Tuning a minibinder against an ArsR family regulator

The surface that the binder covered was built from two helices, a loop and neighboring strands, and it mixed histidines and charged side chains with a few hydrophobic ones. It belonged to an ArsR family transcriptional regulator from Coprococcus sp. OM04-5BH.

Target sequence: MPSVDDCAAVAEVFKLISDGSRLRILWLLCHREVSVGDIAEMMDMSNPAVSHHLKLLKQSGLVDSRREGKEVFYRLADTEQAELIHRACETMFHITCPTE

Starting binder, 94 residues: SAEEFISDIFERRAGGRVSATSVRLALRWVREYVEAGDVERARRLARWKIRNLLIYAAGLSEEEAARIMRRYRDLSVDELIDLLRAILRVRERR

Folding the sequences together gives this model.
Amino acid sequence: MPSVDDCAAVAEVFKLISDGSRLRILWLLCHREVSVGDIAEMMDMSNPAVSHHLKLLKQSGLVDSRREGKEVFYRLADTEQAELIHRACETMFHITCPTE
Amino acid sequence: SAEEFISDIFERRAGGRVSATSVRLALRWVREYVEAGDVERARRLARWKIRNLLIYAAGLSEEEAARIMRRYRDLSVDELIDLLRAILRVRERR
């Protein structure tokens, strides 16, 4: 039986994707690399709000960033957690929001 | 050809901003279904991913993406894999 502490740690990962705005940002990063400003414009959010969501996602290993000139671009991280969440999101959107 | 058409869209609209990690993972997942003998599921997954890349990476509307996917509705899973590889090549040329 997993410990209470281990279950709490796993539950925190799931809480990251339970926010609608953060899930929308993660969904975009599943398809392309984008800067904070581009995300803010696309999501109709402030730059500080987007940066906050990206910080949380980056701290959990779901997204990564790189500097390209004077801009910072975010992308889906190359981690097992990011792969799992990506596949789960694609599957859940396909089930919940079918297009075919 | 479908490869040339799709590559041109991504070069013009997304360039080097397509998620290479995401395309590689999709290729792996599609191949897993093919190896398991579930070619129909593999084909549906590949089509789903290409559609989403057209919308969320290349910035096409859902209607525009749907027209493209209907235009190429008869592609085999191998041809769809080739499309995903072409998208990845556009990303990796940057």

The binder's second and third helices, with a preceding loop, lay across the target's Cys30 to Glu33 stretch and its helix bearing Glu83, His86, Arg87 and Glu90. Every structure and outcome here was a model's prediction, with no experimental test. Each mutant was made from, and compared with, the best design so far, called the baseline. Substitutions always refer to the binder.

1. S7A/L25I changed Ser7, which had no steady target contact, and Leu25, which rested against the target's Glu83. The pair was predicted to be harmless, but offered no gain and was not kept. Ile25 touched both Glu83 and His86 of the target, while the binder's Trp29 lost the target's His86 and its Trp48 lost the target's Phe93. Gains and losses may have cancelled.

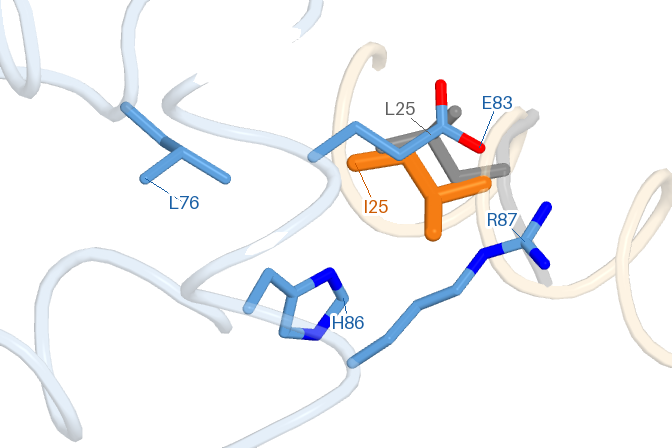
L25I beside target Leu76, Glu83, His86 and Arg87, with the old side chain gray, the new one orange and the target's residues blue. In every panel, a dashed line is a polar contact in that particular model; only those that persist from model to model count as bonds in the text.

2. W29Y/E32Q replaced Trp29, which lay against the target's His86 and Arg87, and Glu32, which formed a salt bridge with that arginine. This mutant was less likely to bind, by the model, and could not be placed reliably. Glutamine lacks the charge for a salt bridge and tyrosine offers a smaller ring, so either could have been responsible.

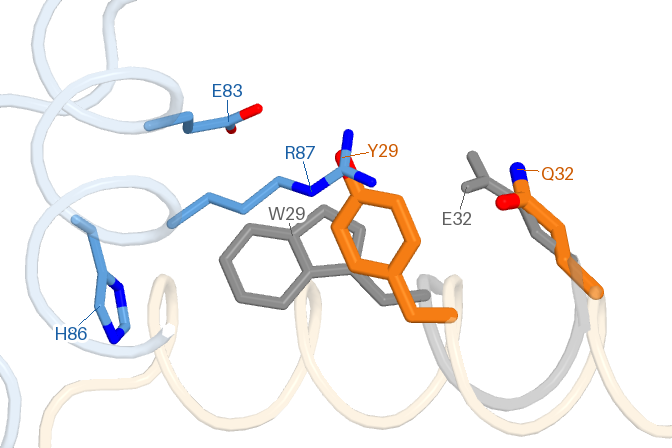
W29Y/E32Q with target Glu83, His86 and Arg87.

3. S22Y/A57V enlarged two small residues. Ser22 had hydrogen-bonded to the backbone of the target's Cys30, while Ala57 touched the target's His31 and made a backbone hydrogen bond to its Arg32. The combination was computed to be highly unfavorable. No dependable arrangement emerged, and crowding at either site, or both, was a plausible cause.

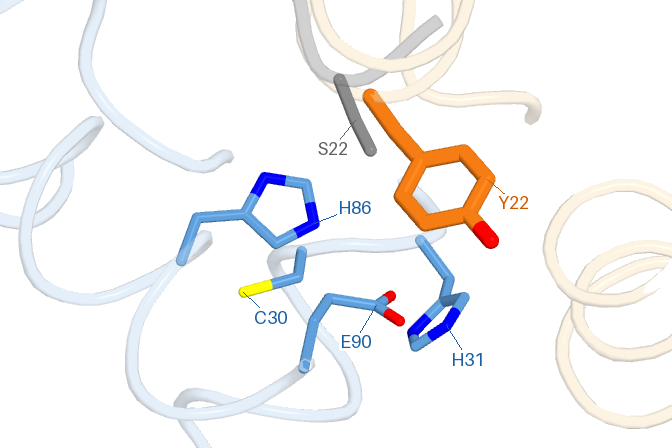
S22Y with target Cys30, His31, His86 and Glu90.

4. S22D/R51M exchanged the same serine, along with Arg51, which leaned on the target's Thr99. The prediction was that this would be harmful, and the binder's position became uncertain. Aspartate cannot normally donate a hydrogen bond as serine does, and methionine removed a positive charge near the target's acidic end. Their effects could not be separated.

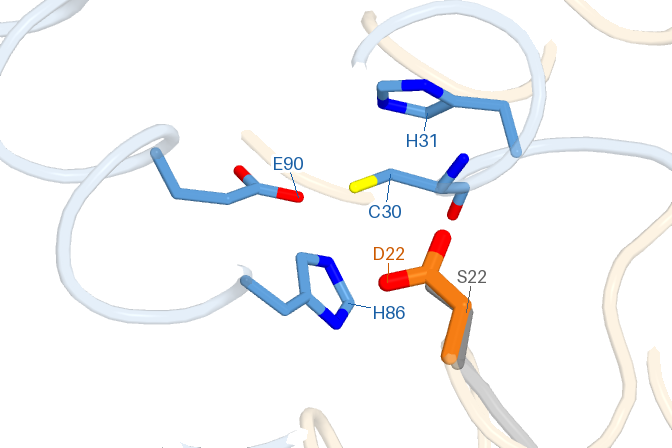
S22D, laid onto the baseline's pose, with target Cys30, His31, His86 and Glu90.

5. A14V altered a first-helix alanine that only grazed the target's Arg32. The model found it harmless, and the baseline stayed. Valine made equally faint contact, suggesting that this rim position had little to offer. The binder's Trp48 lost its hydrogen bond to the target's Glu90, at no evident cost.

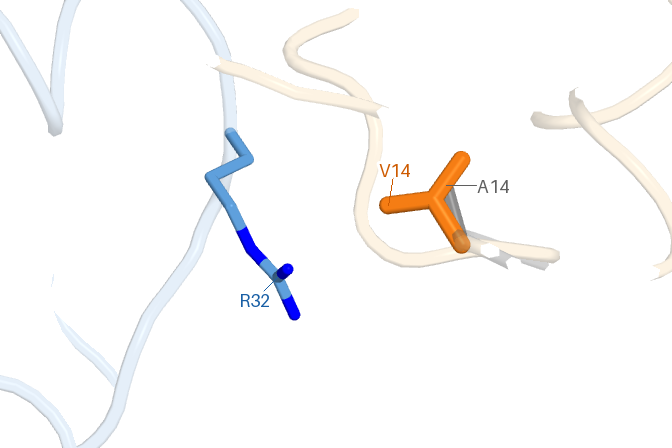
A14V next to target Arg32.

6. G16D/R91K changed loop residue Gly16, which brushed the target's Glu33, and Arg91, which formed a salt bridge with that glutamate while sitting near the target's like-charged Arg66. The predicted effect was neutral, so neither was retained. Asp16 made no lasting contact, and Lys91 reproduced both of arginine's interactions. Either positive side chain apparently served there.

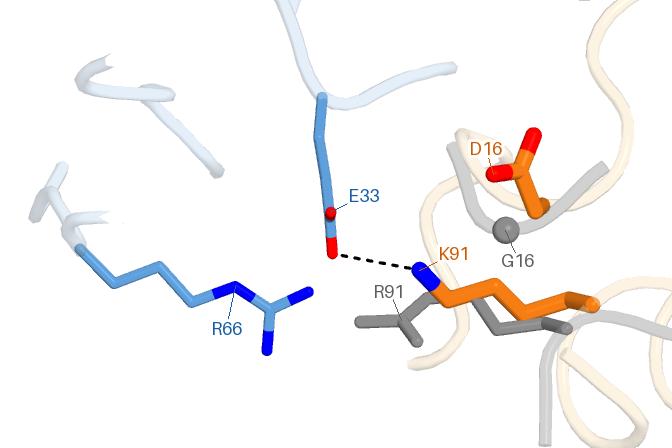
G16D/R91K with target Glu33 and Arg66.

7. L25A/K49L shortened Leu25, the neighbor of the target's Glu83, and replaced Lys49. That lysine had hydrogen-bonded to the target's Cys30 backbone and His86, and paired with its Glu90. The mutant was far less likely to bind, by the model, with no trustworthy docking. Leucine could supply none of those polar bonds, although the surface lost at position 25 may also have mattered.

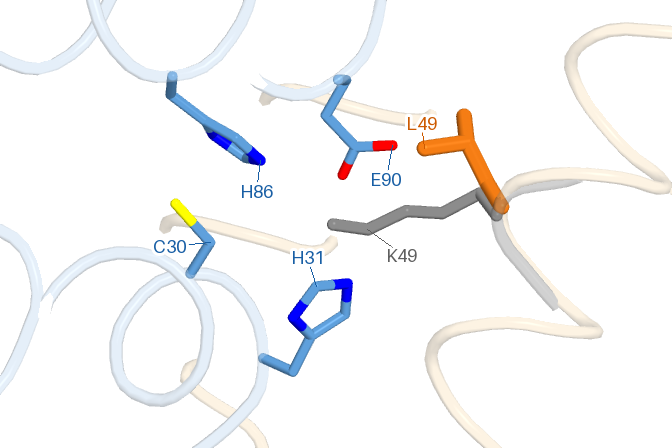
K49L, laid onto the baseline's pose, with target Cys30, His31, His86 and Glu90.

8. E32R/R47F reversed the charge of Glu32, the partner of the target's Arg87, and replaced Arg47, which just reached the target's Glu100. Together they were computed to be unfavorable, and the complex was poorly defined. Setting one arginine opposite another probably turned attraction into repulsion, but the phenylalanine could have shared the blame.

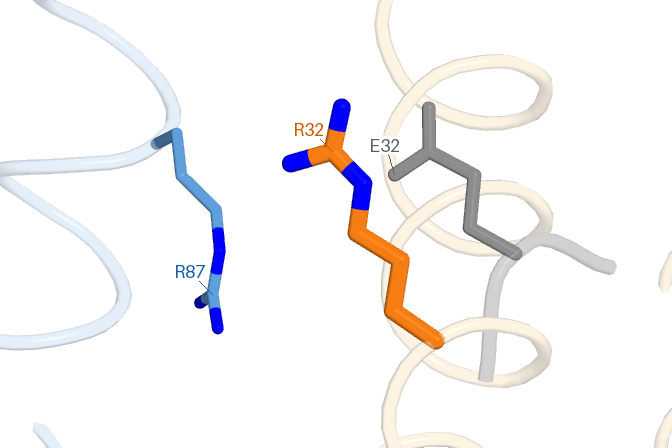
E32R facing target Arg87.

9. R51E changed only the arginine lying against the target's Thr99. It was predicted to be harmful. The model could not settle on a placement, which that modest contact did not readily explain. Repulsion between the new glutamate and the target's nearby Glu100 was one possibility.

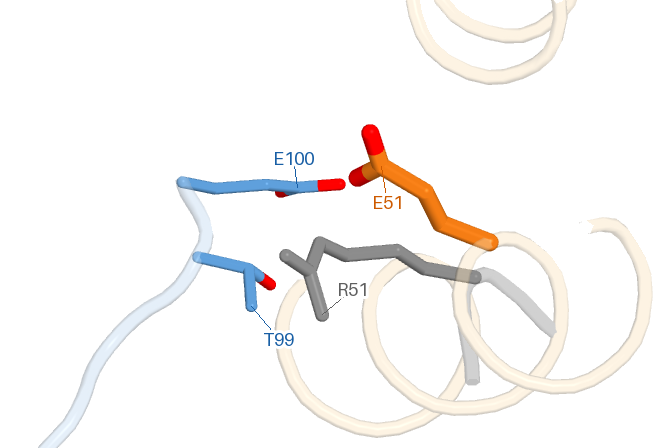
R51E with target Thr99 and Glu100.

10. K49E acted alone on the lysine that linked the target's Cys30, His86 and Glu90. The computed effect was strongly unfavorable, leaving no credible pose. A backbone carbonyl and a carboxylate both welcome a positive hydrogen-bond donor. Glutamate, like leucine earlier, could not play that part, and it probably repelled Glu90 as well.

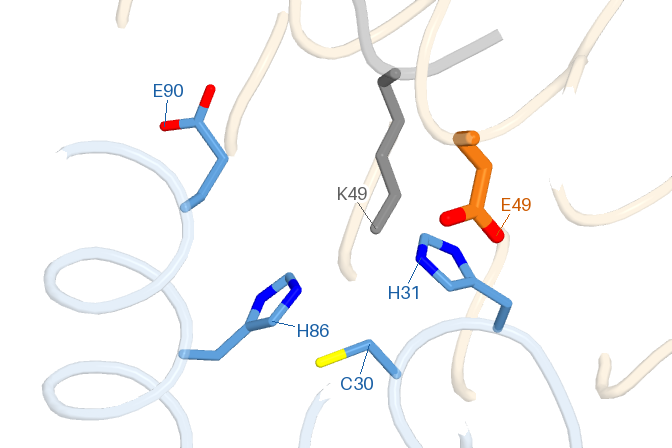
K49E with target Cys30, His31, His86 and Glu90.

11. A57L lengthened the alanine that nestled against the target's His31 and bonded through its backbone to the target's Arg32. By the model, binding became much less likely, and the binder had no clear resting place. Backbone bonding requires close approach, so there was probably room for little more than a methyl group, consistent with the earlier mutant containing valine.

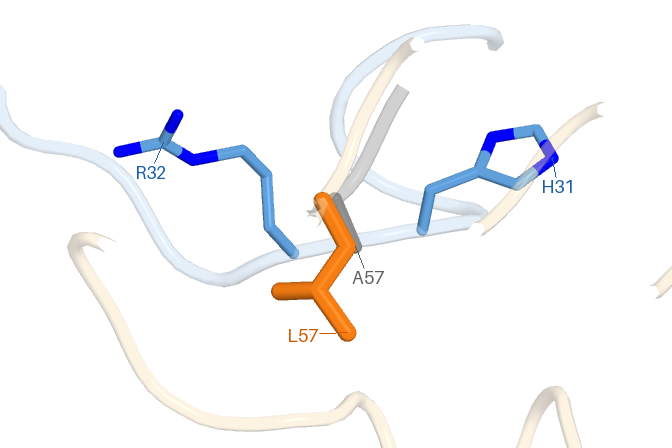
A57L with target His31 and Arg32.

12. S19D replaced a loop serine that touched the target's His31 and shared a backbone-to-backbone hydrogen bond with it. This was predicted to be harmful, and the docking became unreliable. Aspartate could in principle make the same backbone bond, so its extra bulk or charge presumably fitted badly so close to the target's main chain.

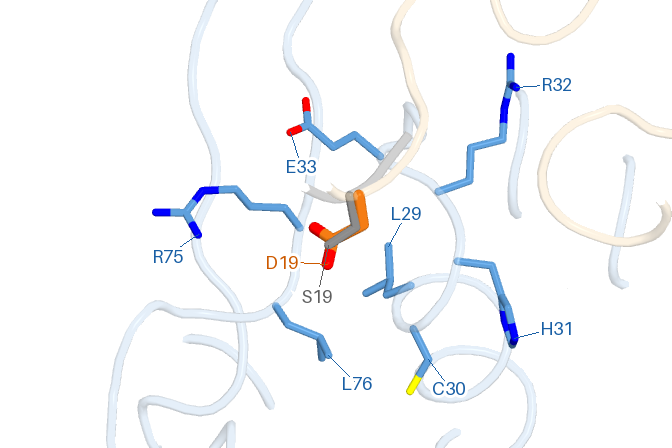
S19D with target Leu29 to Glu33, Arg75 and Leu76.

13. A26R/W29F changed Ala26, which had no consistent target contact, and Trp29, which covered the target's His86 and Arg87. The pair was predicted to be helpful and became the baseline. Arg26 hydrogen-bonded to the target's Cys30 backbone and His31, lay against its His86 and formed a salt bridge with its Glu90. Phe29 kept only the Arg87 contact. Elsewhere, the binder's Lys49 lost its bond to His86, its Asn52 left His31, and its Trp48 touched Glu90 without hydrogen bonding. Arginine's long reach and positive tip seemed well suited to this polar pocket, and the smaller ring may have made room, but neither substitution was tested alone.

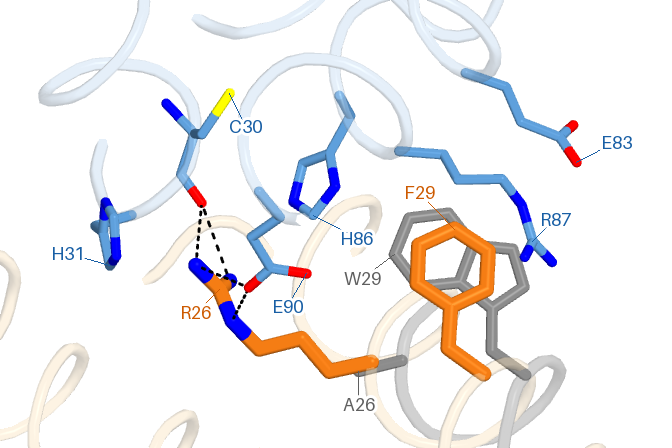
A26R/W29F with target Cys30, His31, Glu83, His86, Arg87 and Glu90.

14. L45V shortened a third-helix leucine that, in the new baseline, touched the target's His94. It was computed to be unfavorable. Valine no longer held that contact, although the binder's Arg26 gained a hydrogen bond to the target's His86. Leucine's extra reach probably mattered, and valine is also less comfortable in a helix.

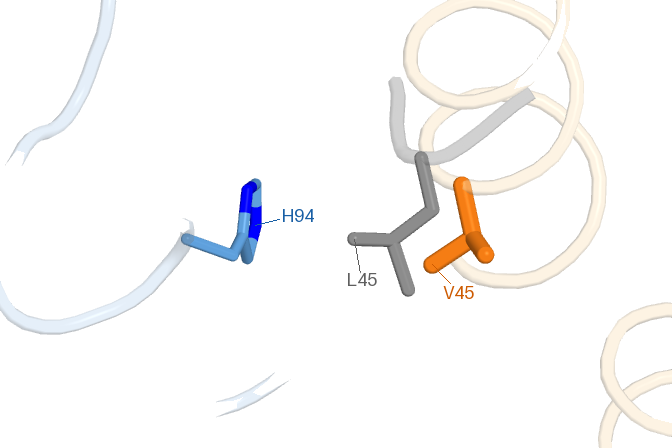
L45V near target His94.

15. S22K replaced the serine that now fitted against the target's Cys30 and hydrogen-bonded to both that residue's backbone and the target's His86. The model predicted it to be very harmful and gave no convincing placement. With tyrosine and aspartate also appearing in poorer mutants, the simplest inference was a tight site suited to a small hydroxyl side chain.

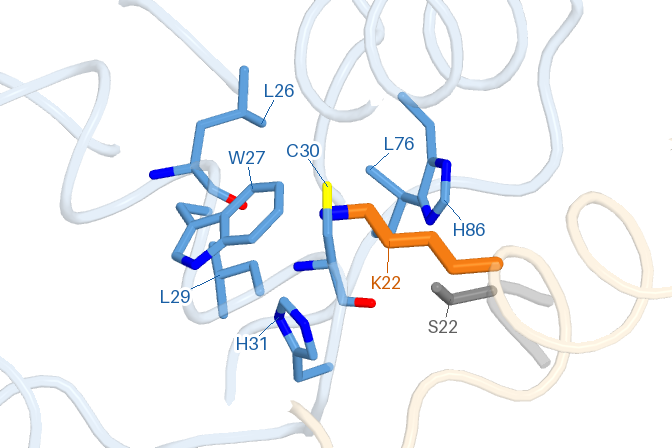
S22K, laid onto the baseline's pose, with target Trp27, Cys30, His31, Leu76 and His86.

16. R26H exchanged the arginine that engaged the target's Cys30, His31, His86 and Glu90. This mutant was less likely to bind, by the model. His26 touched and hydrogen-bonded to Glu90 alone. The binder's Asn52 regained the target's His31, but its Arg17 lost a salt bridge to the target's Glu33. Shorter and mostly uncharged, histidine apparently could not span the pocket as arginine had.

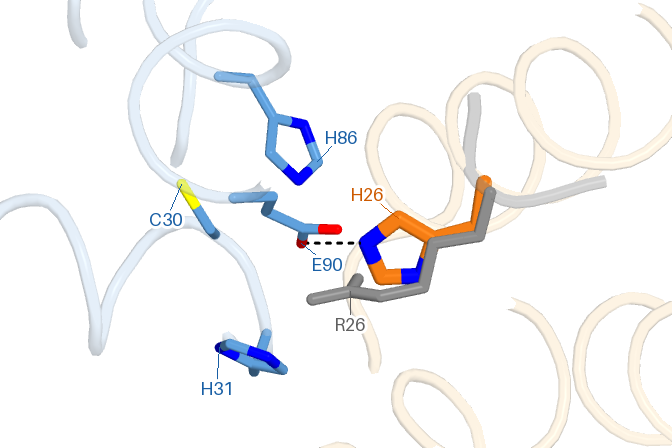
R26H with target Cys30, His31, His86 and Glu90.

17. R51H put a ring in place of the arginine beside the target's Thr99. The change was computed to be unfavorable, and His51 made no persistent contact. Histidine, glutamate and methionine all lacked arginine's full reach and firm positive charge, so either property might have counted near the target's acidic tail.

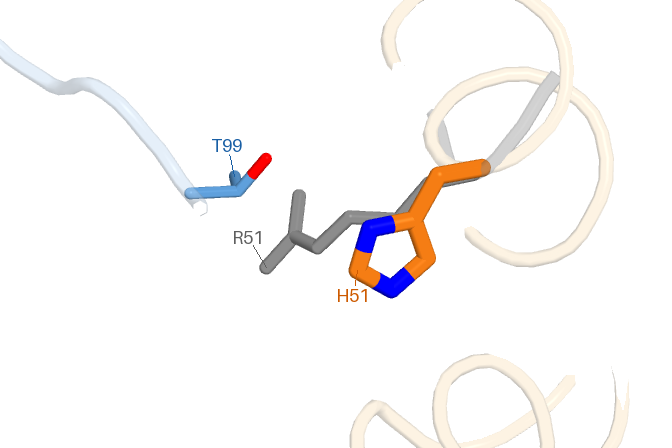
R51H near target Thr99.

18. L25F enlarged the leucine that now rested on the target's Glu83 and His86. It was predicted to be helpful and was kept. Phe25 retained those neighbors and extended to the target's Leu76 and Ala82. The binder's Thr21 and Arg28 gained packing against the target's Asp78 and Glu83, respectively, while its Arg26 slipped off His86 and its Leu53 off His31. The broad ring probably filled a hydrophobic hollow that leucine and isoleucine had left open.

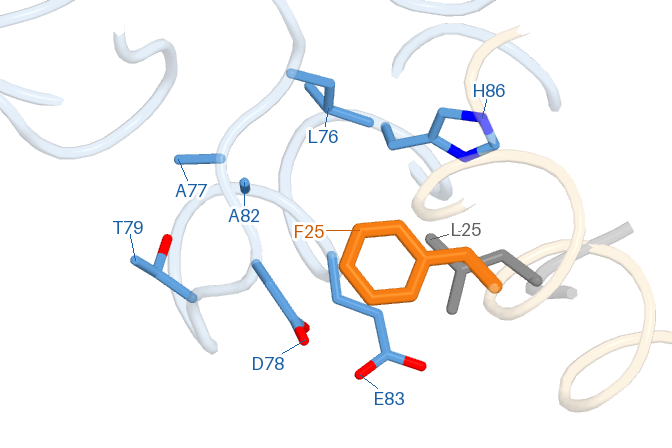
L25F with target Leu76 to Thr79, Ala82, Glu83 and His86.

The best design overall carried L25F/A26R/W29F. By the model, it was far more likely to bind than the starting design, and its interface was predicted with confidence.

Final sequence: SAEEFISDIFERRAGGRVSATSVRFRLRFVREYVEAGDVERARRLARWKIRNLLIYAAGLSEEEAARIMRRYRDLSVDELIDLLRAILRVRERR

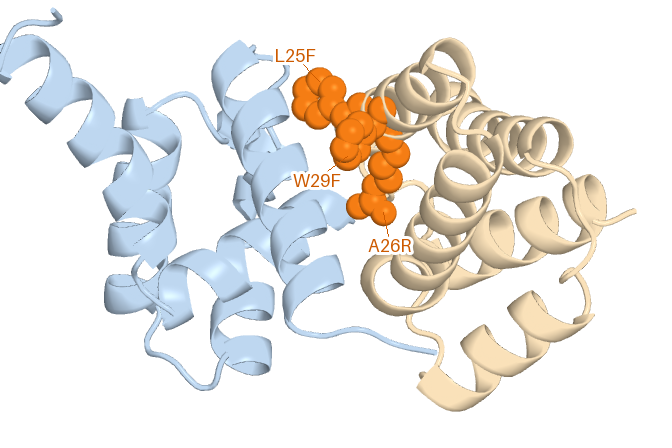
The whole final complex, with the target pale blue, the binder pale orange and the side chains that differ from the start as orange spheres.

Taken together, the predictions favored long, positive side chains at binder positions 26 and 49, facing the target's Glu90, with Arg26 also reaching the target's Cys30 backbone and His31. They favored small residues where the chains came closest: the binder's Ser19, Ser22 and Ala57, around the target's Cys30 to Arg32.

Hydrophobic bulk was preferred at binder position 25, where phenylalanine met the target's Leu76 and Ala82, and leucine outdid valine at 45. The binder's Phe29, Trp48 and Tyr56 covered the target's Arg87, Phe93 and Trp27, respectively. Around the edge, the preferred design kept Arg51 by the target's Thr99, Glu32 opposite its Arg87, Arg28 by its Glu83, and Arg17 and Arg91 by its Glu33, though lysine was tolerated at 91. The model argued against enlarging binder positions 22 or 57, placing acids at 19, 49 or 51, or giving up arginine's reach at 26 and 51.